Designing a minibinder for a Campylobacter TorD/DmsD family chaperone

The starting design is a 72-residue minibinder that lies against the helices and an adjoining loop of a TorD/DmsD family molecular chaperone from Campylobacter. All structures and binding changes here come from computation, and none has been checked by measurement.

Target sequence: MKAEDLDFYLVCRFYIYKSFYLLFLEPINNSNMHSLNNEYIARSCSDSDDKFKMSRYGEFLAWLLNRAINDEFLSDLQSEYTKLFVGPHKLIAPPWQSVYASQDETLFTRSTLEVRAKYAKYGLKATKYLSEADDHLAFELNFMLYLAGLINENLDLRRSAIQDSIDFLDDDLLSWIESFIQRLVSYPSIYIGQTAIYLKDFLQNDRKFLNDILKT

Starting binder: MKKRKRYKLFLTPEEREIVEKYGAKPPSSSSPADRPALYSFSEEDLEDATEEELNSLFGSAALIREDDEEEE

Structure prediction before any mutation:
């Protein structure tokens, strides 16, 4: 793969991670709709389809954002997010890795501490601005997004950041995403279930892509 | 003298415009416009930012890199 082609895919994966991060961080609103309606996100999905298979996701995202202009539909999306991920009732698919990682309550906190240590390797801490546990899906996606930015910017750290990205996919994100989706599909969702399915597909394709570039 | 937080975020071109409006400088190396770049800024840099601008930036940063060192 030529260096220009590699750099193109490395930029694309950054924007694809950004789109998933924004979708799982909070309910869709006017601010994040603006951020999601980014030409680089759309082009990354379509123009990197040969590696990441995200052209259908890009079409889905464009449809979602166009429909969300309607206030009643936007309100329905926000209600879905709140019911699935916020409460106040028991959550059908809690968006924390620790919920899926262990049967033992004392081991429940171990995955939280492990991801916190991985963040700390890069000097990253969960912001006090968001009151979520460190193993929340959005925080794990933000870690992948940070590493994607580093891989683009810093050639000296690129290979080690790629390896850490593969390890995080294997040990963390991919270790629980299937179980998370299995709980989500029991709920007839407008967008979150399909978004999670696209996310799993992307993570699997990114894992393969990252492994292939490390072998060269 | 008091400690202050500095945030280091990989920003899209639109996010850069927000922080540059309030005095953050682009990285010294040149890069393509669509390539994410690491920006450094402080809470003080954002004191005049609107709520919409802050929501846009913090929607980009659930995890933040904080520098503990302070300039006197």
């Amino acid at each position: 793969m030529k260096a220009e082609d590699l750099d193109f895919y490395l930029v694309c994966r950054f924007y694809i991670y950004k789109s998933f991060y924004l979708l799982f961080l909070e309910p869709i609103n006017n601010s994040n709709m603006h951020s999601l309606n980014n030409e680089y996100i759309a082009r990354s999905c379509s123009d990197s389809d040969d590696k990441f298979k995200m052209s259908r996701y890009g079409e889905f995202l464009a449809w979602l954002l166009n429909r969300a202009i309607n206030d009643e539909f936007l309100s329905d999306l926000q209600s879905e997010y709140t019911k699935l991920f916020v409460g106040p009732h028991k959550l059908i698919a809690p968006p924390w890795q620790s919920v899926y990682a262990s049967q033992d309550e004392t081991l429940f906190t171990r995955s939280t501490l492990e991801v916190r240590a991985k963040y700390a390797k890069y000097g990253l801490k969960a912001t006090k601005y968001l009151s979520e546990a460190d193993d929340h899906l959005a925080f794990e996606l933000n870690f992948m997004l940070y590493l994607a930015g580093l891989i683009n910017e810093n050639l000296d750290l690129r290979r080690s950041a790629i390896q850490d990205s593969i390890d995080f996919l294997d040990d963390d994100l991919l270790s629980w995403i299937e179980s998370f989706i299995q709980r989500l599909v029991s709920y007839p969702s407008i967008y979150i279930g399909q978004t999670a399915i696209y996310l799993k597909d992307f993570l699997q394709n990114d894992r393969k892509f990252l492994n292939d570039i490390l072998k060269t | 003298m008091k400690k202050r937080k500095r945030y280091k975020l990989f920003l899209t071109p639109e996010e850069r415009e927000i922080v540059e409006k309030y005095g953050a400088k682009p990285p010294s190396s040149s890069s393509p416009a669509d390539r994410p770049a690491l920006y450094s800024f402080s809470e003080e840099d954002l004191e005049d930012a609107t709520e919409e601008e802050l929501n846009s930036l913090f929607g980009s940063a659930a995890l933040i890199r904080e520098d503990d060192e302070e300039e006197e």

Binder Phe10 rests on target Phe14, Tyr146 and Leu150, while binder Glu15 forms a salt bridge with target Lys18. Further along, a binder loop sets Ala62 against target Tyr21 and Phe139, and Leu63 against target Tyr119, Phe139 and Phe143. The loop's backbone hydrogen-bonds to target Tyr21, Lys125, Thr127 and Asn142. Each round makes substitutions in the working design, the best binder so far, and is compared with it.

Round 1. True or false: the variant with P13V, E15N, N55D and L63V is predicted to bind less tightly. Result: True, and it is set aside. No reliable pose emerges. Binder Leu63 normally packs among target Tyr119, Phe139 and Phe143, which the shorter valine may fail to reach. Asn15 also cannot keep the salt bridge to target Lys18, so the blame cannot be assigned.

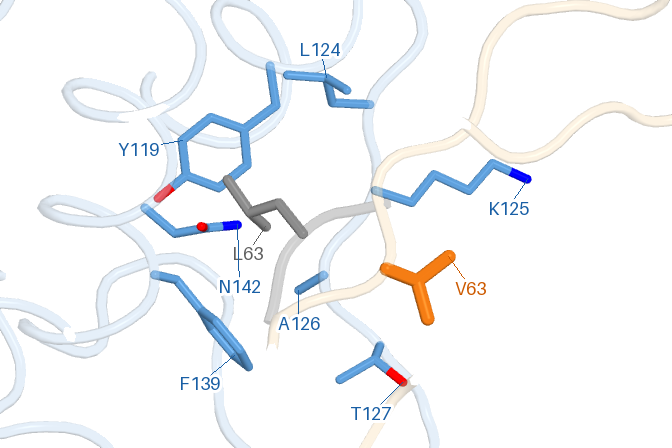
L63V near target Tyr119, Phe139 and Asn142, with the old side chain gray, the new one orange and target residues blue. In every panel, a dashed line is a polar contact in that particular model; only those that persist from model to model count as bonds in the text.

Round 2. Do A61S and A62I reduce predicted binding? Result: No, they increase it, and both enter the working design. Binder Ile62 keeps alanine's contacts and extends to target Leu25, Tyr129, Leu130 and Ala138, apparently filling a hydrophobic pocket. Binder Ser61 trades a backbone hydrogen bond to target Tyr21 for a hydrogen bond to Asn142. This round alone cannot divide the credit.

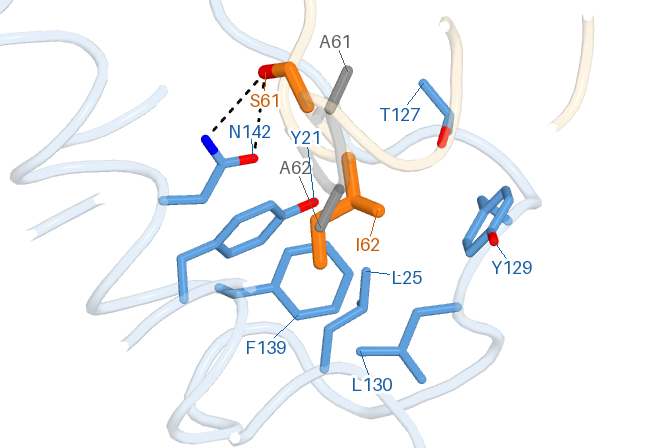
A62I and A61S with target Tyr21, Leu25, Tyr129, Leu130 and Asn142.

Round 3. Weaker or stronger in the prediction: the binder with P36E, I62W, L63I and R65F? Result: Much weaker, with no dependable pose, so it is dropped. Tryptophan may be too bulky for binder Ile62's pocket, and isoleucine reshapes the neighboring side chain. Glutamate also puts a charge where binder Pro36 meets target Phe14 and Tyr15, while Phe65 cannot keep arginine's side-chain hydrogen bonding near target Tyr146. Any could contribute.

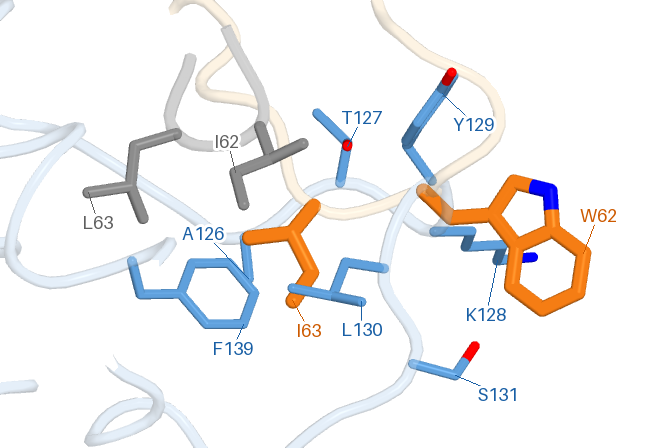
I62W and L63I, overlaid on the earlier design's pose, near target Thr127, Tyr129, Leu130 and Phe139.

Round 4. If we make L63G, do we lose predicted affinity? Result: Yes, it falls sharply, and leucine stays. The variant has no convincing placement on the target. Glycine removes the side chain that packs against target Tyr119, Leu124, Phe139 and Phe143, and probably loosens the loop. As the only substitution, it shows how heavily the modelled interface depends on binder Leu63.

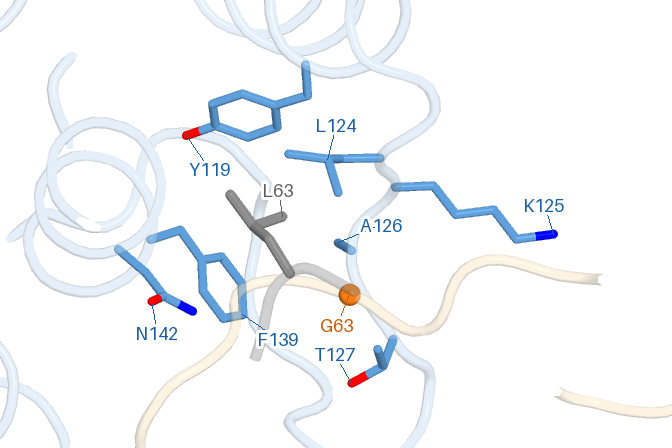
L63G beside target Tyr119, Leu124, Phe139 and Asn142.

Round 5. Are F10K, D34E, L63P and E66D bad news for predicted binding? Result: Yes, binding suffers badly, and none is kept. No trustworthy pose is found. Lysine brings a charge to binder Phe10's largely hydrophobic seat on target Phe14, Tyr146 and Leu150. Proline lacks leucine's reach and constrains the backbone that bonds to target Asn142. Both are plausible causes, though neither is isolated.

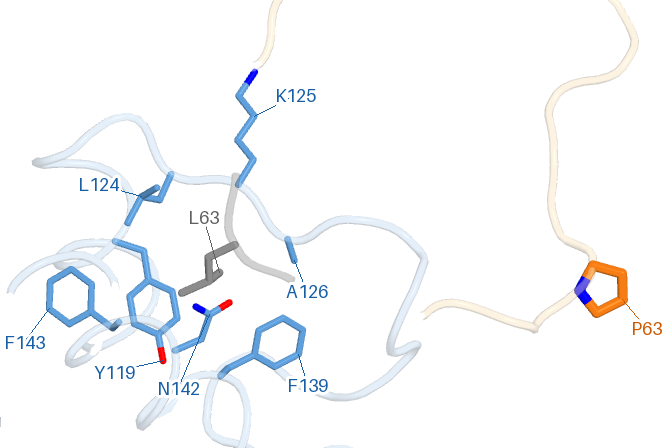
L63P, overlaid on the earlier design's pose, near target Tyr119, Phe139, Asn142 and Phe143.

Round 6. True or false: the L9M variant is predicted to bind less tightly. Result: False; it binds more tightly in the model and becomes the working design. Neither leucine nor methionine at this binder strand position makes steady contact with the target, so the contacts do not explain the gain.

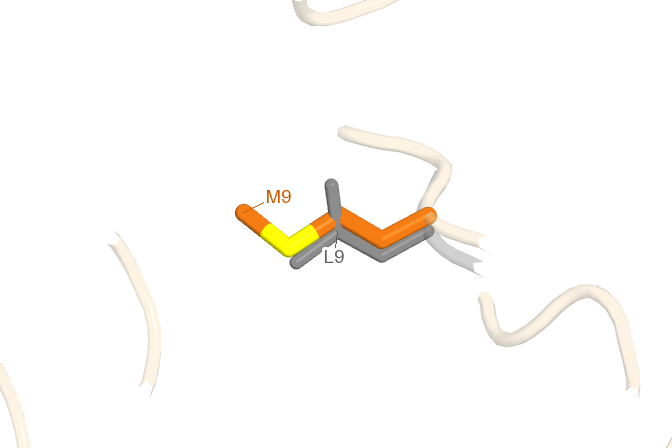
L9M, with no target residue near enough to draw.

Round 7. Does I62A reduce predicted binding? Result: Yes, greatly, so isoleucine stays. Binder Ala62 still hydrogen-bonds through its backbone and touches target Tyr21 and Phe139, but no longer packs against Leu25, Tyr129, Leu130, Ala138 or Asn142. Because binder Ser61 remains, this reversal isolates isoleucine's contribution and suggests that backbone bonds cannot make up for an underfilled pocket.

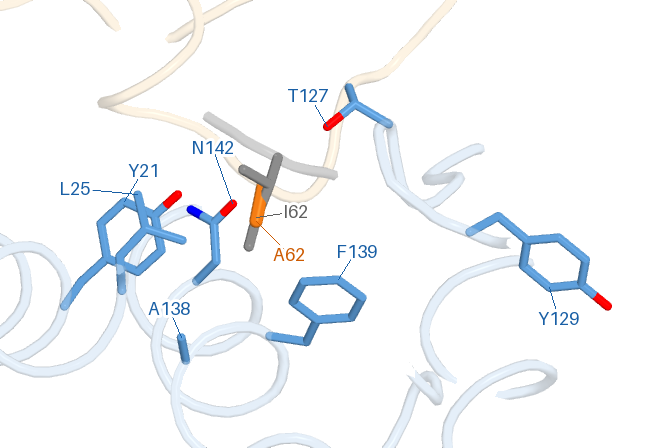
I62A with target Tyr21, Leu25, Tyr129, Ala138 and Phe139.

Round 8. Weaker or stronger in the prediction: the binder with R35L and L63I? Result: Far weaker, and it is discarded. Binder Ile63 loses leucine's aromatic packing and only grazes target Lys125, Thr127 and Asn142. Isoleucine is the same size but branches nearer the backbone, so shape probably matters. Binder Leu35 also gives up a salt bridge to target Asp7 and a hydrogen bond to Asn152, settling on Val11 instead, so the cost may be shared.

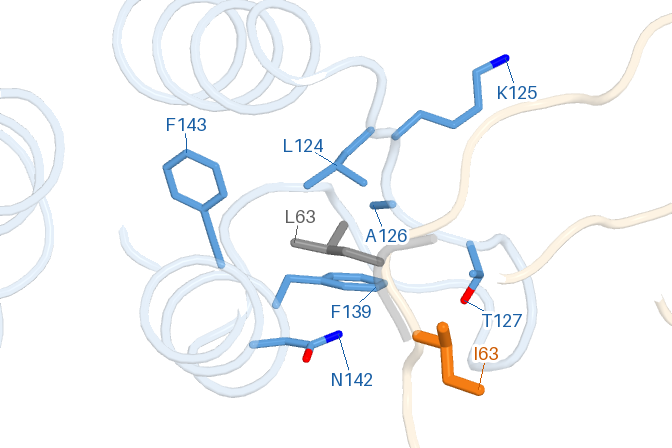
L63I near target Lys125, Thr127, Phe139, Asn142 and Phe143.

Round 9. If we make S60F, do we lose predicted affinity? Result: Yes, heavily, and the substitution is rejected. Binder Ser60 sits in a helix, its backbone hydrogen-bonded to target Lys18. With phenylalanine, no credible pose remains. The likely reason is that this close approach leaves too little room for a ring.

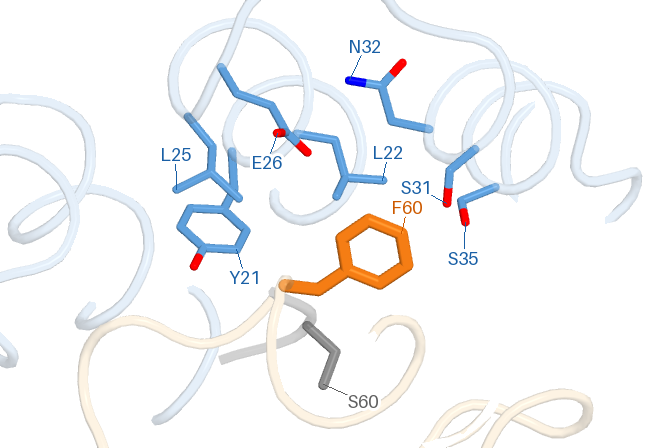
S60F near target Tyr21, Leu22, Leu25 and Ser31.

Round 10. Do F58W, S60A and E66I spell trouble for predicted binding? Result: No, binding rises, and all are carried forward. Binder Phe58 only brushes target Tyr129 in the working design, whereas the broader Trp58 packs against it. Binder Ala60 stays small and keeps the backbone bond to target Lys18, and Ile66, like glutamate, hardly reaches target Gly123. The aromatic contact is a plausible source of the gain, but is not tested alone.

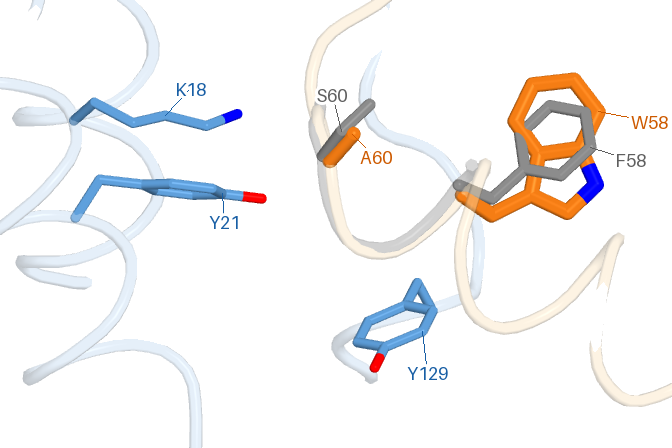
S60A and F58W with target Lys18, Tyr21 and Tyr129.

Round 11. True or false: the variant with S28K and N55D is predicted to bind less tightly. Result: False; binding is roughly equal, and the working design stands. Binder position 28 has no steady target contact either way, and position 55 only skims target Tyr129. Such peripheral sites seem to tolerate these charges. Binder Arg65 loses its hydrogen bond to target Tyr146 without evident cost.

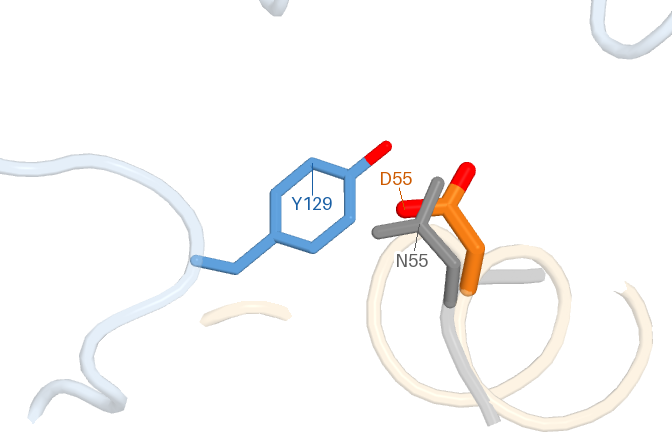
N55D beside target Tyr129.

Round 12. Do R6K, N55E, A60G and I62A reduce predicted binding? Result: Yes, by a wide margin, and none is retained. Binder Ala62 again falls short of target Leu25, Tyr129, Leu130 and Ala138, which may be enough to explain the loss, given round 7. Binder Gly60 also loses the backbone bond to target Lys18. Binder Glu55 gains packing on target Ser31, while Lys6 stays clear of the interface.

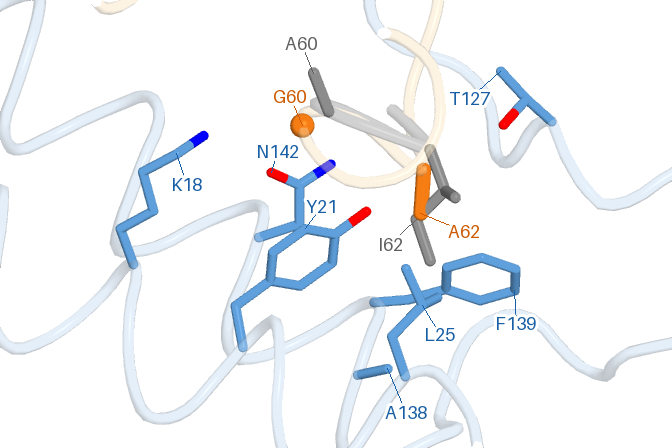
I62A and A60G with target Lys18, Tyr21, Leu25 and Phe139.

Round 13. Weaker or stronger in the prediction: the binder with E15D, E17A, P27V and I64A? Result: Stronger, and it becomes the working design. Binder Asp15 preserves the salt bridge to target Lys18. Binder Ala64 gives up packing on target Thr127 but keeps its backbone bond to Lys125, against which binder Ile66 now packs. Binder Ala17 and Val27 make no steady target contact. These small shifts do not clearly account for the gain.

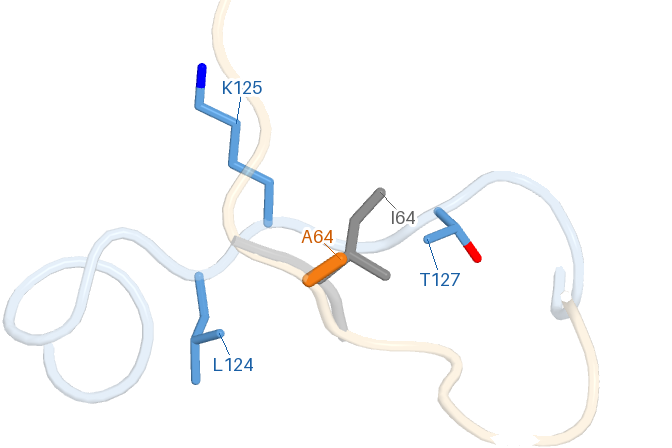
I64A with target Leu124, Lys125 and Thr127.

Round 14. If we make D34E, R35Q, A37L and A64M, do we lose predicted affinity? Result: Yes, affinity falls, and the variant is dropped. Binder Met64 restores packing on target Thr127 and Glu34 gains a backbone bond to target Tyr15, while Gln35 and Leu37 change little. However, binder Ala60 and Ile62 lose backbone bonds to target Lys18 and Thr127, respectively. The added contacts may come at the price of a less well seated loop.

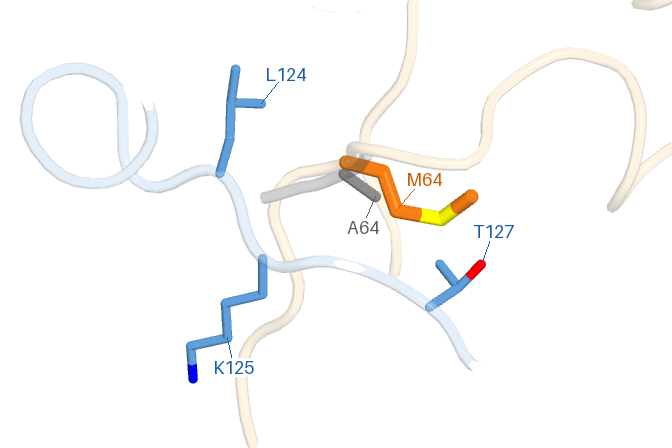
A64M with target Leu124, Lys125 and Thr127.

Round 15. Are E14K and R65D bad news for predicted binding? Result: No, the news is neutral, and neither is adopted. Binder Glu14 hydrogen-bonds to target His34 and Asn38; lysine instead packs on His34 and bonds to its backbone. Binder Asp65 retains only a faint touch where arginine packs on target Gly123. Neither charge appears essential, although opposing effects could cancel.

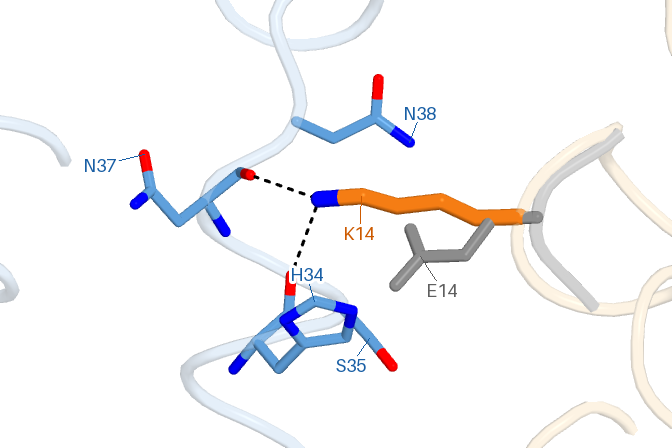
E14K near target His34, Ser35 and Asn38.

Round 16. True or false: the K25E variant is predicted to bind less tightly. Result: False; binding is about level, and lysine stays. This binder loop position has no steady target contact with either side chain, which probably explains why reversing its charge matters so little.

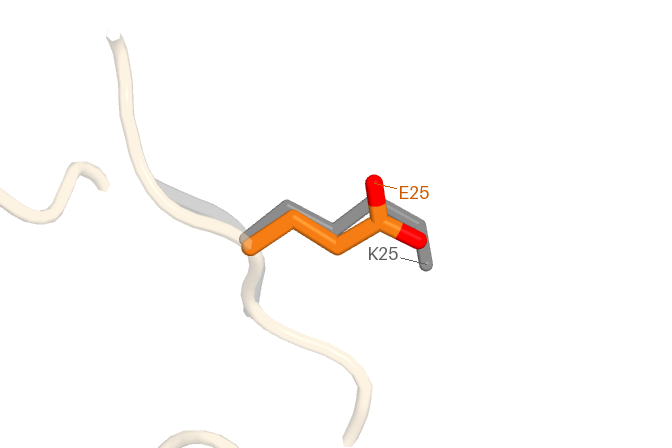
K25E, with no target residue within drawing range.

Round 17. Do E14S, L38M and L63K reduce predicted binding? Result: Yes, severely; no reliable pose is found, and none is kept. Lysine would place a charge in binder Leu63's hydrophobic site among target Tyr119, Leu124, Phe139 and Phe143. That is the likeliest cause, although binder Ser14 may lose the bonds to target His34 and Asn38, and Met38 could disturb the backbone bond to target Glu153.

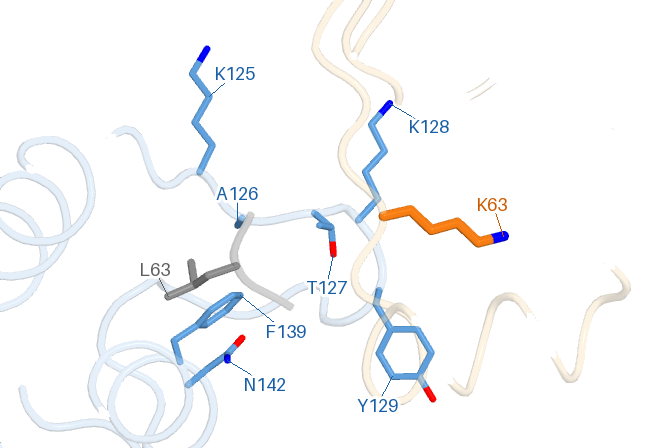
L63K, overlaid on the earlier design's pose, near target Lys125, Thr127, Phe139 and Asn142.

The best design overall comes from round 13 and carries L9M, E15D, E17A, P27V, F58W, S60A, A61S, A62I, I64A and E66I. It is predicted to bind far better than the start, with a confidently modelled interface.

Final binder: MKKRKRYKMFLTPEDRAIVEKYGAKPVSSSSPADRPALYSFSEEDLEDATEEELNSLWGASILARIDDEEEE

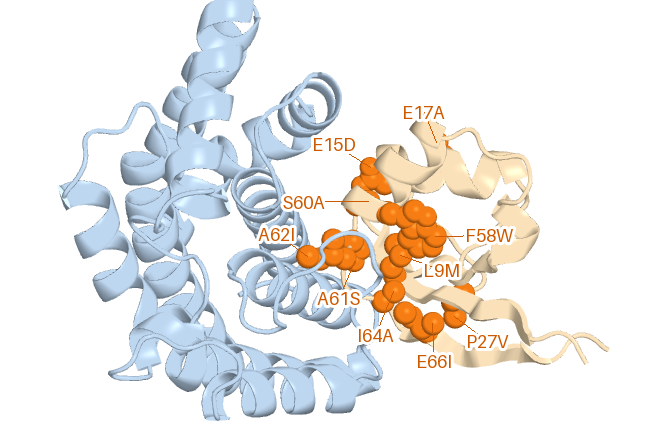
The final complex, with the target pale blue, the binder pale orange and side chains that differ from the start as orange spheres.

Above all, the predictions favor a pair of well-fitted hydrophobic side chains: binder Ile62 among target Tyr21, Leu25, Tyr129, Leu130 and Ala138, and binder Leu63 among target Tyr119, Leu124, Phe139 and Phe143. Around them they favor a small residue at binder position 60 and intact backbone bonds to target Lys18, Tyr21, Lys125, Thr127 and Asn142. The best design also has Trp58 on target Tyr129, Phe10 on target Phe14 and Tyr146, and an acidic residue facing target Lys18, though none is tested alone. Met9 helps for reasons the contacts leave open.

The predictions argue against shrinking binder position 62 to alanine, putting a bulky ring at 60, or replacing Leu63. Every variant with a replacement at 63 fares worse, although only glycine is tried on its own.